# Fitting a strand into an adhesin head domain

The edge of a β-strand poses two chemical problems at once. Its backbone needs hydrogen-bond partners in register, while the neighboring side chains, some oily and some polar, need compatible company. The target here, an auto-transporter adhesin head GIN domain-containing protein from Bacteroidota, offers such edges on both sides of a long groove, and a 78-residue minibinder lays its third strand between them.

Target sequence: MKKCILASLVLAGFVTLKAQQNVTLNVRLKPIQTLVVNNTQKVVNLDYVTKDDYANGVSSVNADHLSIYSTGGFQVKVKSANAALQNGAKNIQANTIQIKASAGTEAVNGAQYAQNVQLSANEATLVTSANGGVNKKINIEYKGAGANAYLDNYIAGQDPTVYTTELTYTIISQ

Starting binder: GVEYDKENNTITVTYPDGSQTVYLYRILRIRMGTEESLGGNPEARERYEREIQEALEETQESMERLARELQEELERQQ

Modelled complex:
Amino acid sequence: MKKCILASLVLAGFVTLKAQQNVTLNVRLKPIQTLVVNNTQKVVNLDYVTKDDYANGVSSVNADHLSIYSTGGFQVKVKSANAALQNGAKNIQANTIQIKASAGTEAVNGAQYAQNVQLSANEATLVTSANGGVNKKINIEYKGAGANAYLDNYIAGQDPTVYTTELTYTIISQ
Amino acid sequence: GVEYDKENNTITVTYPDGSQTVYLYRILRIRMGTEESLGGNPEARERYEREIQEALEETQESMERLARELQEELERQQ
């Protein structure tokens, strides 16, 4: 009785295996990340002209500044090429400049956006998402310091007085 | 591999596992001046355009150097 039952179960198992003729289908998915900047926003200026500009700081809101394509989760990071923006003997520290990211016109659902990142020579994360997307937009706001932090940065004989840095944006799969 | 896109001024690094890192450069400037000196007259506007063109050309050169450095580093890891 027990031996016949075991033999029947084993035979049924073997018949099931022999009845399956499988072809392996491989779908190879490669990660793709793209990062494109809005062409009208290649250079961002924070212009200090009035007393209120120095007192309150200056913001530049760049709507849909970045367009991204990502297969799956991703991070967008930013850094300055230099810790300080130099002009002769004077400088502006990068960490006096703040960056805010927000959802653009075509937002990534569930993405997290940094609200107040100090710029520095080290990478900082602006956007984190577990989901990817096609042609998704990210707004970037740049804000220079207020509280008259830049009063001594104007250089007589240089009008305008200009401080410049290069920013590196990076998108990576996550 | 490492690919430089001159039109968009971007570098794409594709690693052996197929993952990618994309680098994009921007120029950020803090300017202190008057409405006239910052573009309120034709001479200031022409100077600004020339300075921007020169800066964009410098970033392209920086990106080309970075792309070469990234390619060399990727080859060392293989």

All structures and binding effects described here are computed, and none has been measured in an experiment. Each round edits the best design so far, and its edits carry forward only if the prediction improves.

## The central strand and its flanks

Problem: What does L24V/I30L/L38H do to the binder's central strand and the loop after it?

Solution: It underperforms in silico. Binder V24 adds contact with target Y169, L30 loses target Y48, and H38 keeps the old leucine's partners. These small shifts do not single out a cause.

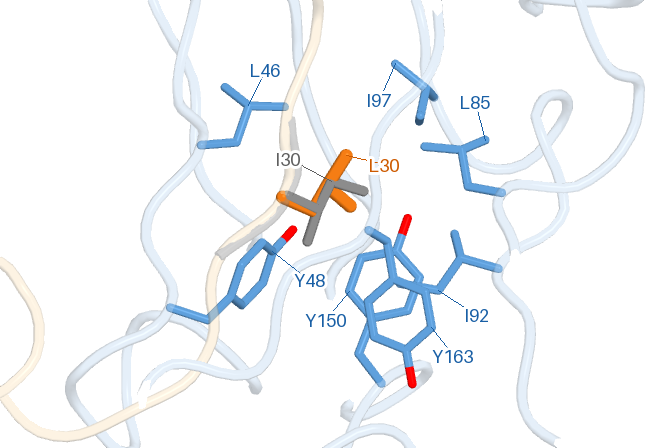
I30L, with the old side chain gray, the new one orange, and target residues including L46, Y48 and I97 blue. Dashes in these pictures mark polar contacts in a single prediction; the description keeps to bonds found in a majority of the models.

Problem: How does L38R/L56I, in the loop and helix, fare?

Solution: The pair is predicted to be harmful. Binder R38 forms a salt bridge with target D47 but leaves P160, while I56 moves from target K42 to V43. Binder R31 stops packing against D47, so the two arginines may compete.

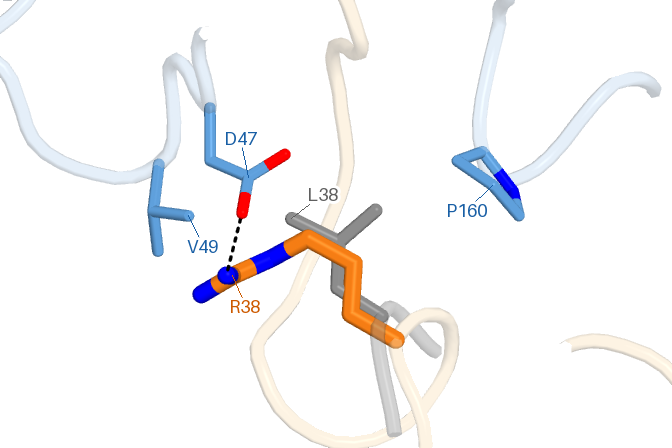
L38R beside target D47, V49 and P160.

Problem: What follows from I30R/T59I, in the strand and helix?

Solution: It comes out far behind in the prediction, with no reliable placement of the binder. Binder I30 sat among target L46, Y48, I92, I97 and Y150, and T59 touched target E166. Burying a charge in that oily pocket is probably costly, though neither edit is tested alone.

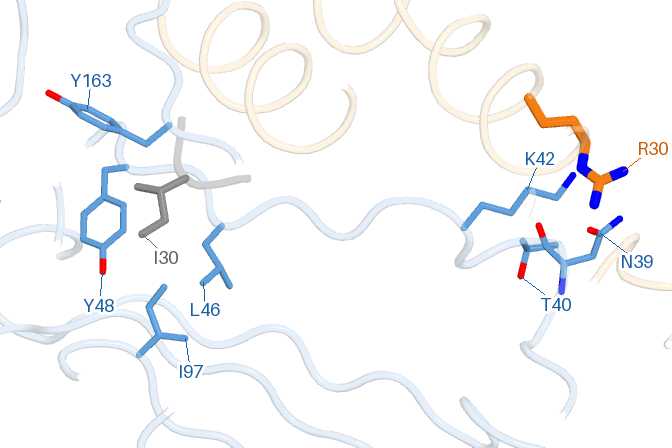
I30R overlaid on the earlier pose, with target L46, Y48 and I97.

Problem: What about R26E/L28Y, midway along the strand?

Solution: This underperforms badly in silico, and the binding geometry becomes uncertain. Binder R26 lay against target V37 and Y169, while L28 nestled among target V44, L46 and L167. An acid and a larger ring may both fit these hydrophobic surroundings poorly.

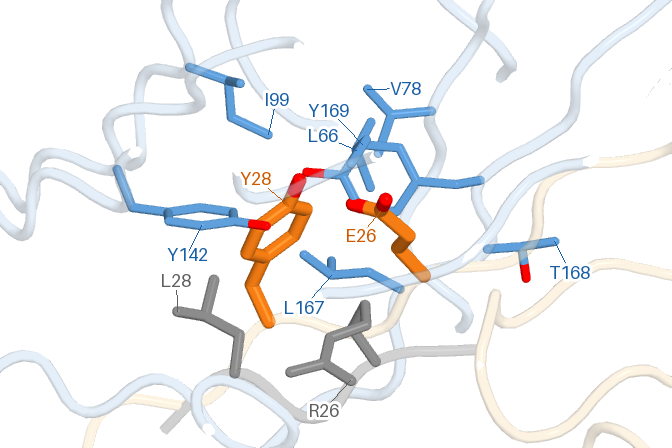
R26E/L28Y overlaid on the earlier pose, with target Y142, L167 and Y169.

Problem: How does R26Y/L28Q/T34I compare?

Solution: It is predicted to be very harmful, leaving no trustworthy model of the complex. Binder T34, in the loop, only grazed target V49 and D159. A polar amide in the oily pocket that held binder L28 is a plausible liability, but the other edits could contribute.

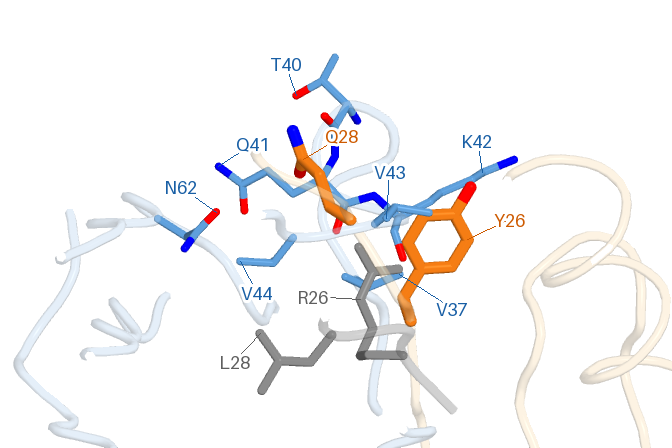
R26Y/L28Q overlaid on the earlier pose, with target V37, K42 and V44.

Problem: What happens with I30Y/E35I?

Solution: The design falls far behind in the prediction and lacks a dependable pose. Binder loop residue E35 had only brushed target V49. Tyrosine may be too bulky for the pocket that held binder I30, though the two effects cannot be separated.

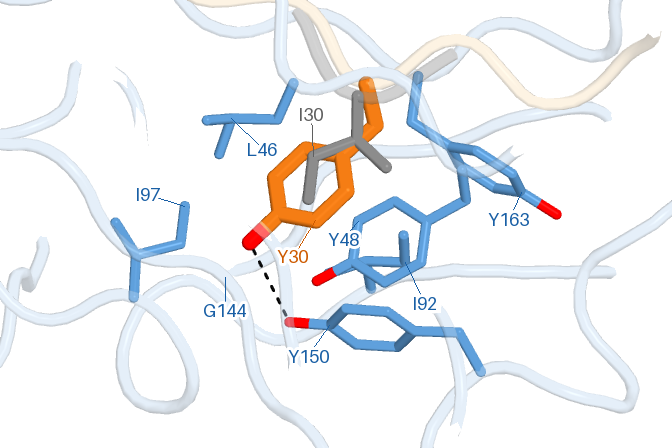
I30Y among target L46, I92, I97 and Y150.

## Along the strand's edges

Problem: What does the strand edit L24Q do alone?

Solution: It is predicted to be harmless but no better, so leucine stays. Glutamine still lies against target L35 and V37 and adds a hydrogen bond to the V37 backbone. This position apparently tolerates a polar tip.

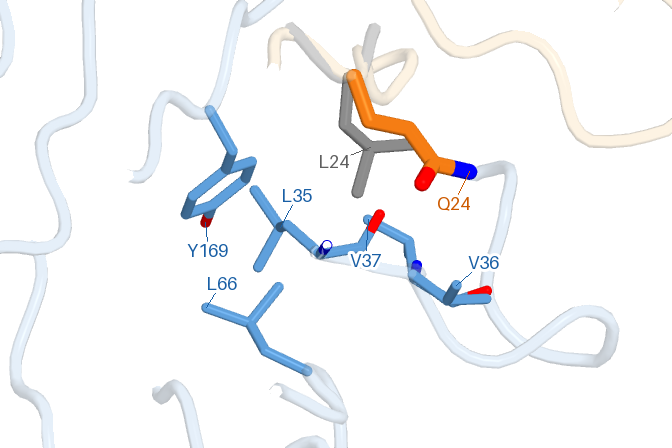
L24Q beside target L35, V37 and Y169.

Problem: And L24M/R47F, in the strand and helix?

Solution: The pair underperforms in silico. Methionine extends to target V36 and Y169, while F47 loses the arginine's glancing contact with target D159 and P160. Removing a positive charge near D159 might matter, but the contacts do not settle it.

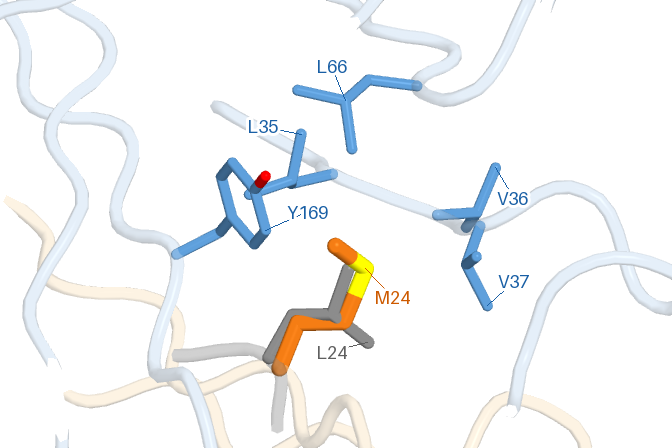
L24M with target L35, V36, V37 and Y169.

Problem: Where does Q20S/I27V/S37K leave the design?

Solution: It ends up far behind in the prediction. On the strand, S20 loses a hydrogen bond to the target Q33 backbone, while V27 still touches target V43. In the loop, K37 loses serine's hydrogen bond to target D159. Those two bonds may outweigh the contacts gained elsewhere.

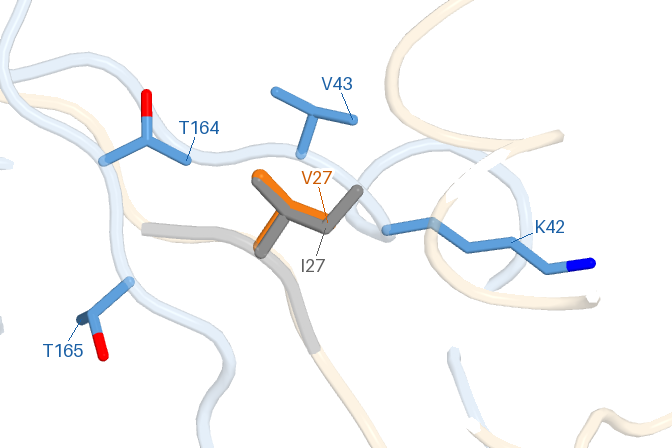
I27V near target K42, V43 and T164.

Problem: What comes of editing two strand neighbors, L24A/Y25F?

Solution: This outperforms the starting design in silico, and both edits carry forward. Alanine keeps target L35 but gives up V37. Phenylalanine sheds a hydroxyl while staying against target E166 and T168, and binder Y23 picks up target T170. The contacts offer no clear explanation for the gain.

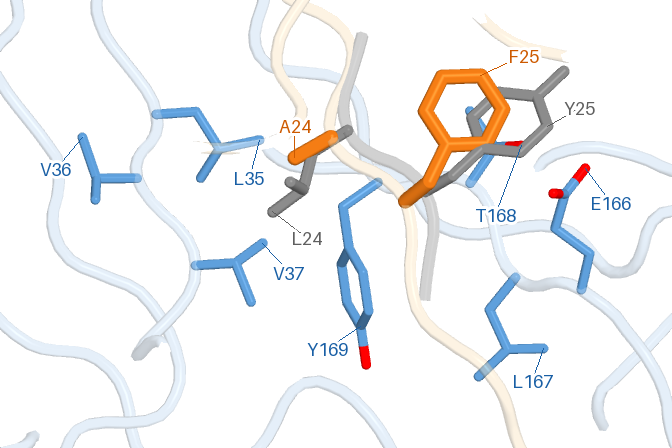
L24A/Y25F with target L35, V37, E166 and T168.

Problem: How does R29E/G33K, in the strand and the start of the loop, fare?

Solution: It is predicted to be very harmful. Binder E29 adds a hydrogen bond to target T164, and K33 forms a salt bridge with target D47, which binder L38 stops touching. These mostly added contacts do not explain the loss. The charge reversal may be costly, or the loop may need glycine's flexibility.

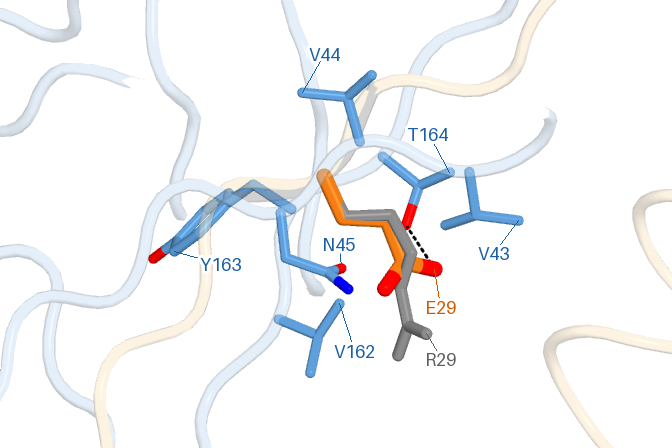
R29E with target N45, V162 and T164.

Problem: With binder F25 in place, what does A24Q do?

Solution: It is predicted to be helpful and is kept. Glutamine regains target V37 and hydrogen-bonds to the L35 backbone. Since it only matched leucine earlier, it may chiefly restore reach that alanine lacked.

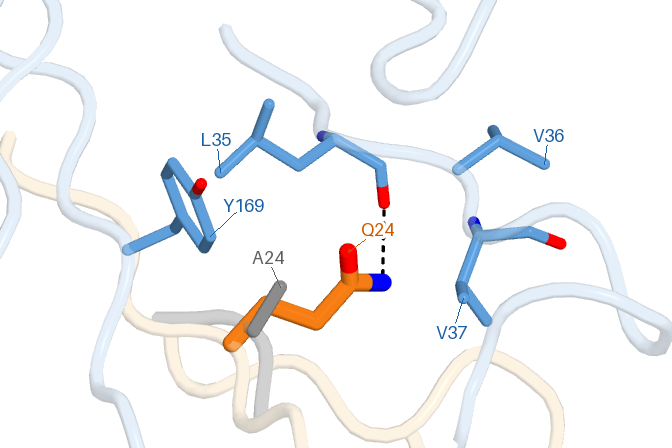
A24Q beside target L35, V37 and Y169.

## The second strand and the groove

Problem: What is the effect of T10R/V13A/R26I, spanning the binder's second and third strands?

Solution: The trio comes out ahead in the prediction and carries forward. Where T10 rested on target L35, R10 hydrogen-bonds to that residue's backbone and touches target V36. Binder position 13 has no steady target contact before or after. I26 gives up arginine's hydrogen bonds to target H65 but stays against V37, K42, L167 and Y169, a mostly oily patch that may suit it better. No single edit can take the credit.

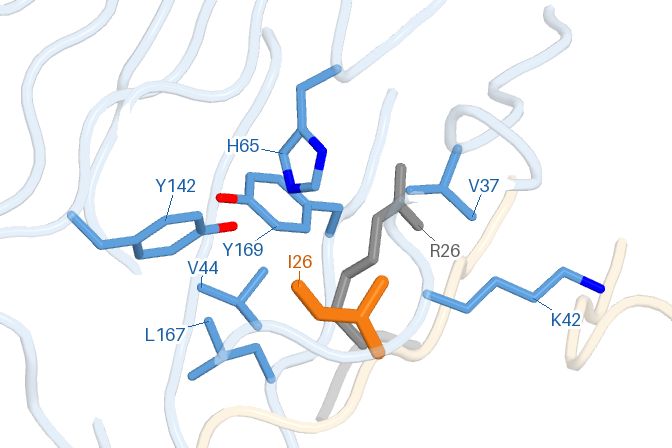
R26I among target V37, K42, H65, L167 and Y169.

Problem: What about I26V/I52L, in the strand and helix?

Solution: It underperforms by a wide margin in silico. The shorter V26 loses target K42 and L167, while L52 touches target V43 just as isoleucine did. Underfilling the space around binder position 26 is the likelier cause, though the helix edit may contribute.

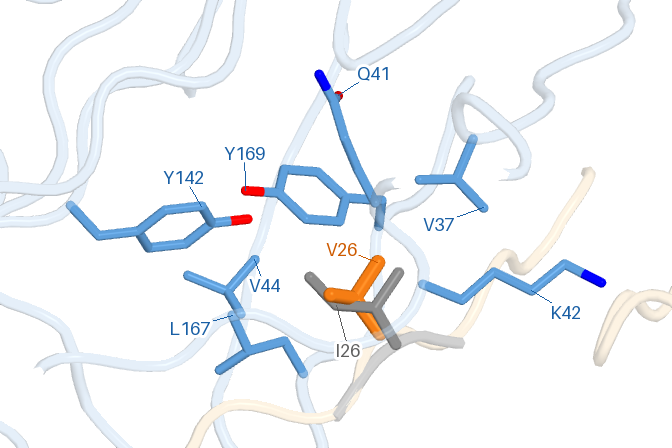
I26V with target V37, K42, L167 and Y169.

Problem: What does R10Y do on its own?

Solution: This edit is predicted to be very harmful. Tyrosine lies against target T34 and V36 but lacks arginine's hydrogen bond to the L35 backbone. Farther away, binder T59 loses a hydrogen bond to target E166. A long, flexible hydrogen-bond donor seems to suit this edge better than a rigid ring.

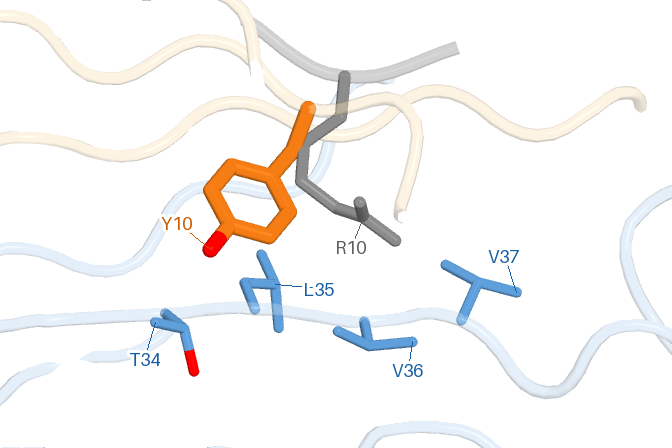
R10Y beside target T34, L35 and V36.

Problem: How does R29E/L38Q compare?

Solution: It comes out far behind in the prediction. Binder E29 again hydrogen-bonds to target T164, while Q38 loses target P160 and binder R31 stops packing against target D47. Both designs containing R29E fare badly, which casts suspicion on the charge reversal without isolating it.

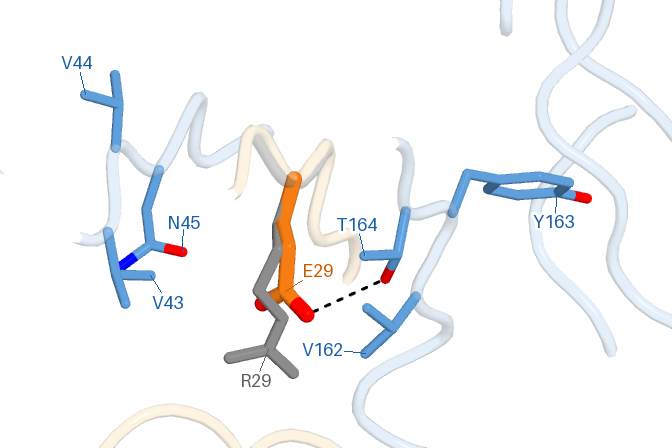
R29E near target V43, N45, V162 and T164.

Problem: What follows from R10M/I27N/L38M?

Solution: The combination underperforms in silico. Binder M10 touches target T34 and L35 but cannot donate arginine's hydrogen bond, in keeping with the tyrosine result. N27 preserves the backbone pairing yet puts an amide against oily target V43, and M38 adds target V49. Either of the first two changes could account for the loss.

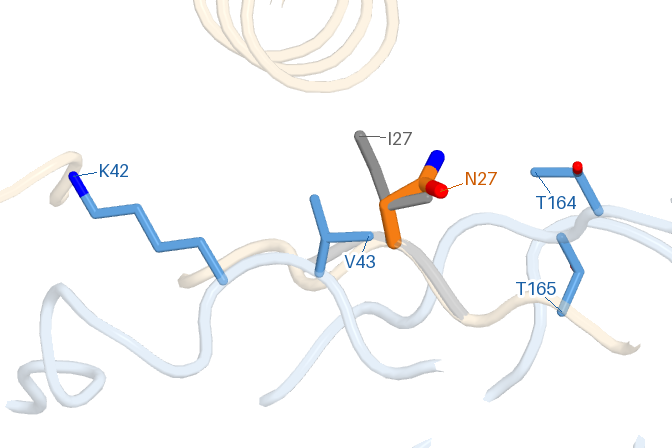
I27N near target K42, V43 and T164.

Problem: What does I30L do by itself?

Solution: It comes out about level in the prediction, so isoleucine stays. Leucine loses target Y48 but still sits among L46, I92, I97 and Y150. The pocket seems to accept either isomer, hinting that the first round's loss came from its other edits, although the surrounding design has since changed.

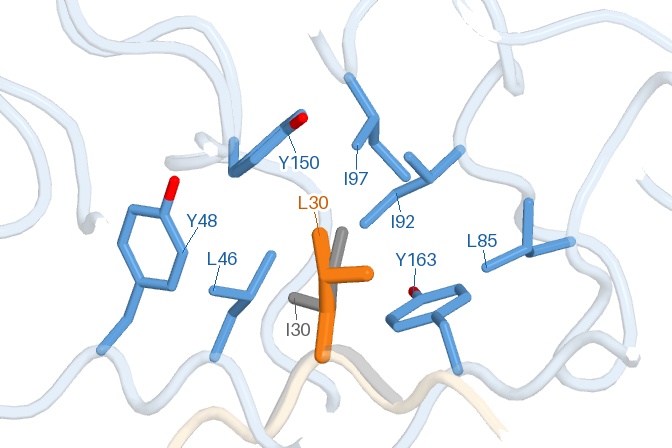
I30L among target L46, Y48, I92, I97 and Y150.

## The whole interface

The best design overall carries T10R/V13A/L24Q/Y25F/R26I. It far outperforms the starting binder in silico, and its interface is predicted with confidence.

Final binder: GVEYDKENNRITATYPDGSQTVYQFIILRIRMGTEESLGGNPEARERYEREIQEALEETQESMERLARELQEELERQQ

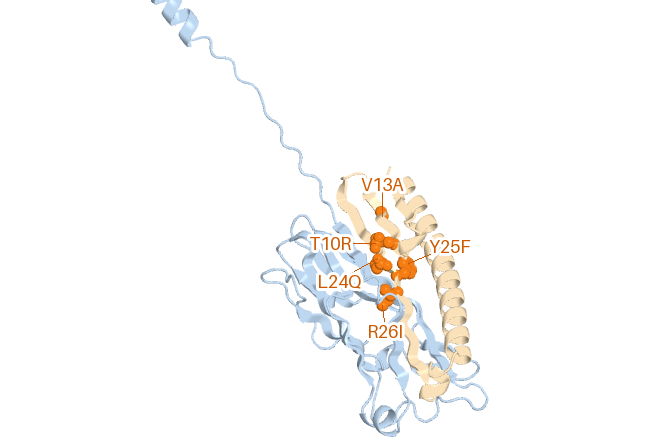
The final complex, with the target pale blue, the binder pale orange, and the side chains that differ from the start as orange spheres.

The predictions favor a binder strand whose backbone pairs with both sides of the groove, along target K42 to Y48 and T161 to I171. Medium-sized hydrophobic side chains appear to carry the core: I26, L28, isoleucine or leucine at 30, and M32, which is never edited. Around them, the favored binder has arginine at 10 reaching the target L35 backbone, glutamine or leucine at 24, phenylalanine at 25 and isoleucine at 27. It also retains R29, the R31 salt bridge to target D47, L38 against target P160, and the hydrogen bonds of binder Q20 and S37.

The predictions disfavor tyrosine at binder position 10. Combined edits also argue against charged, polar or bulky aromatic residues at 28 and 30, a smaller side chain at 26, and an acid at 26 or 29. Extra salt bridges to target D47 appear only in designs that fall behind, so a new contact is no guarantee of better predicted binding.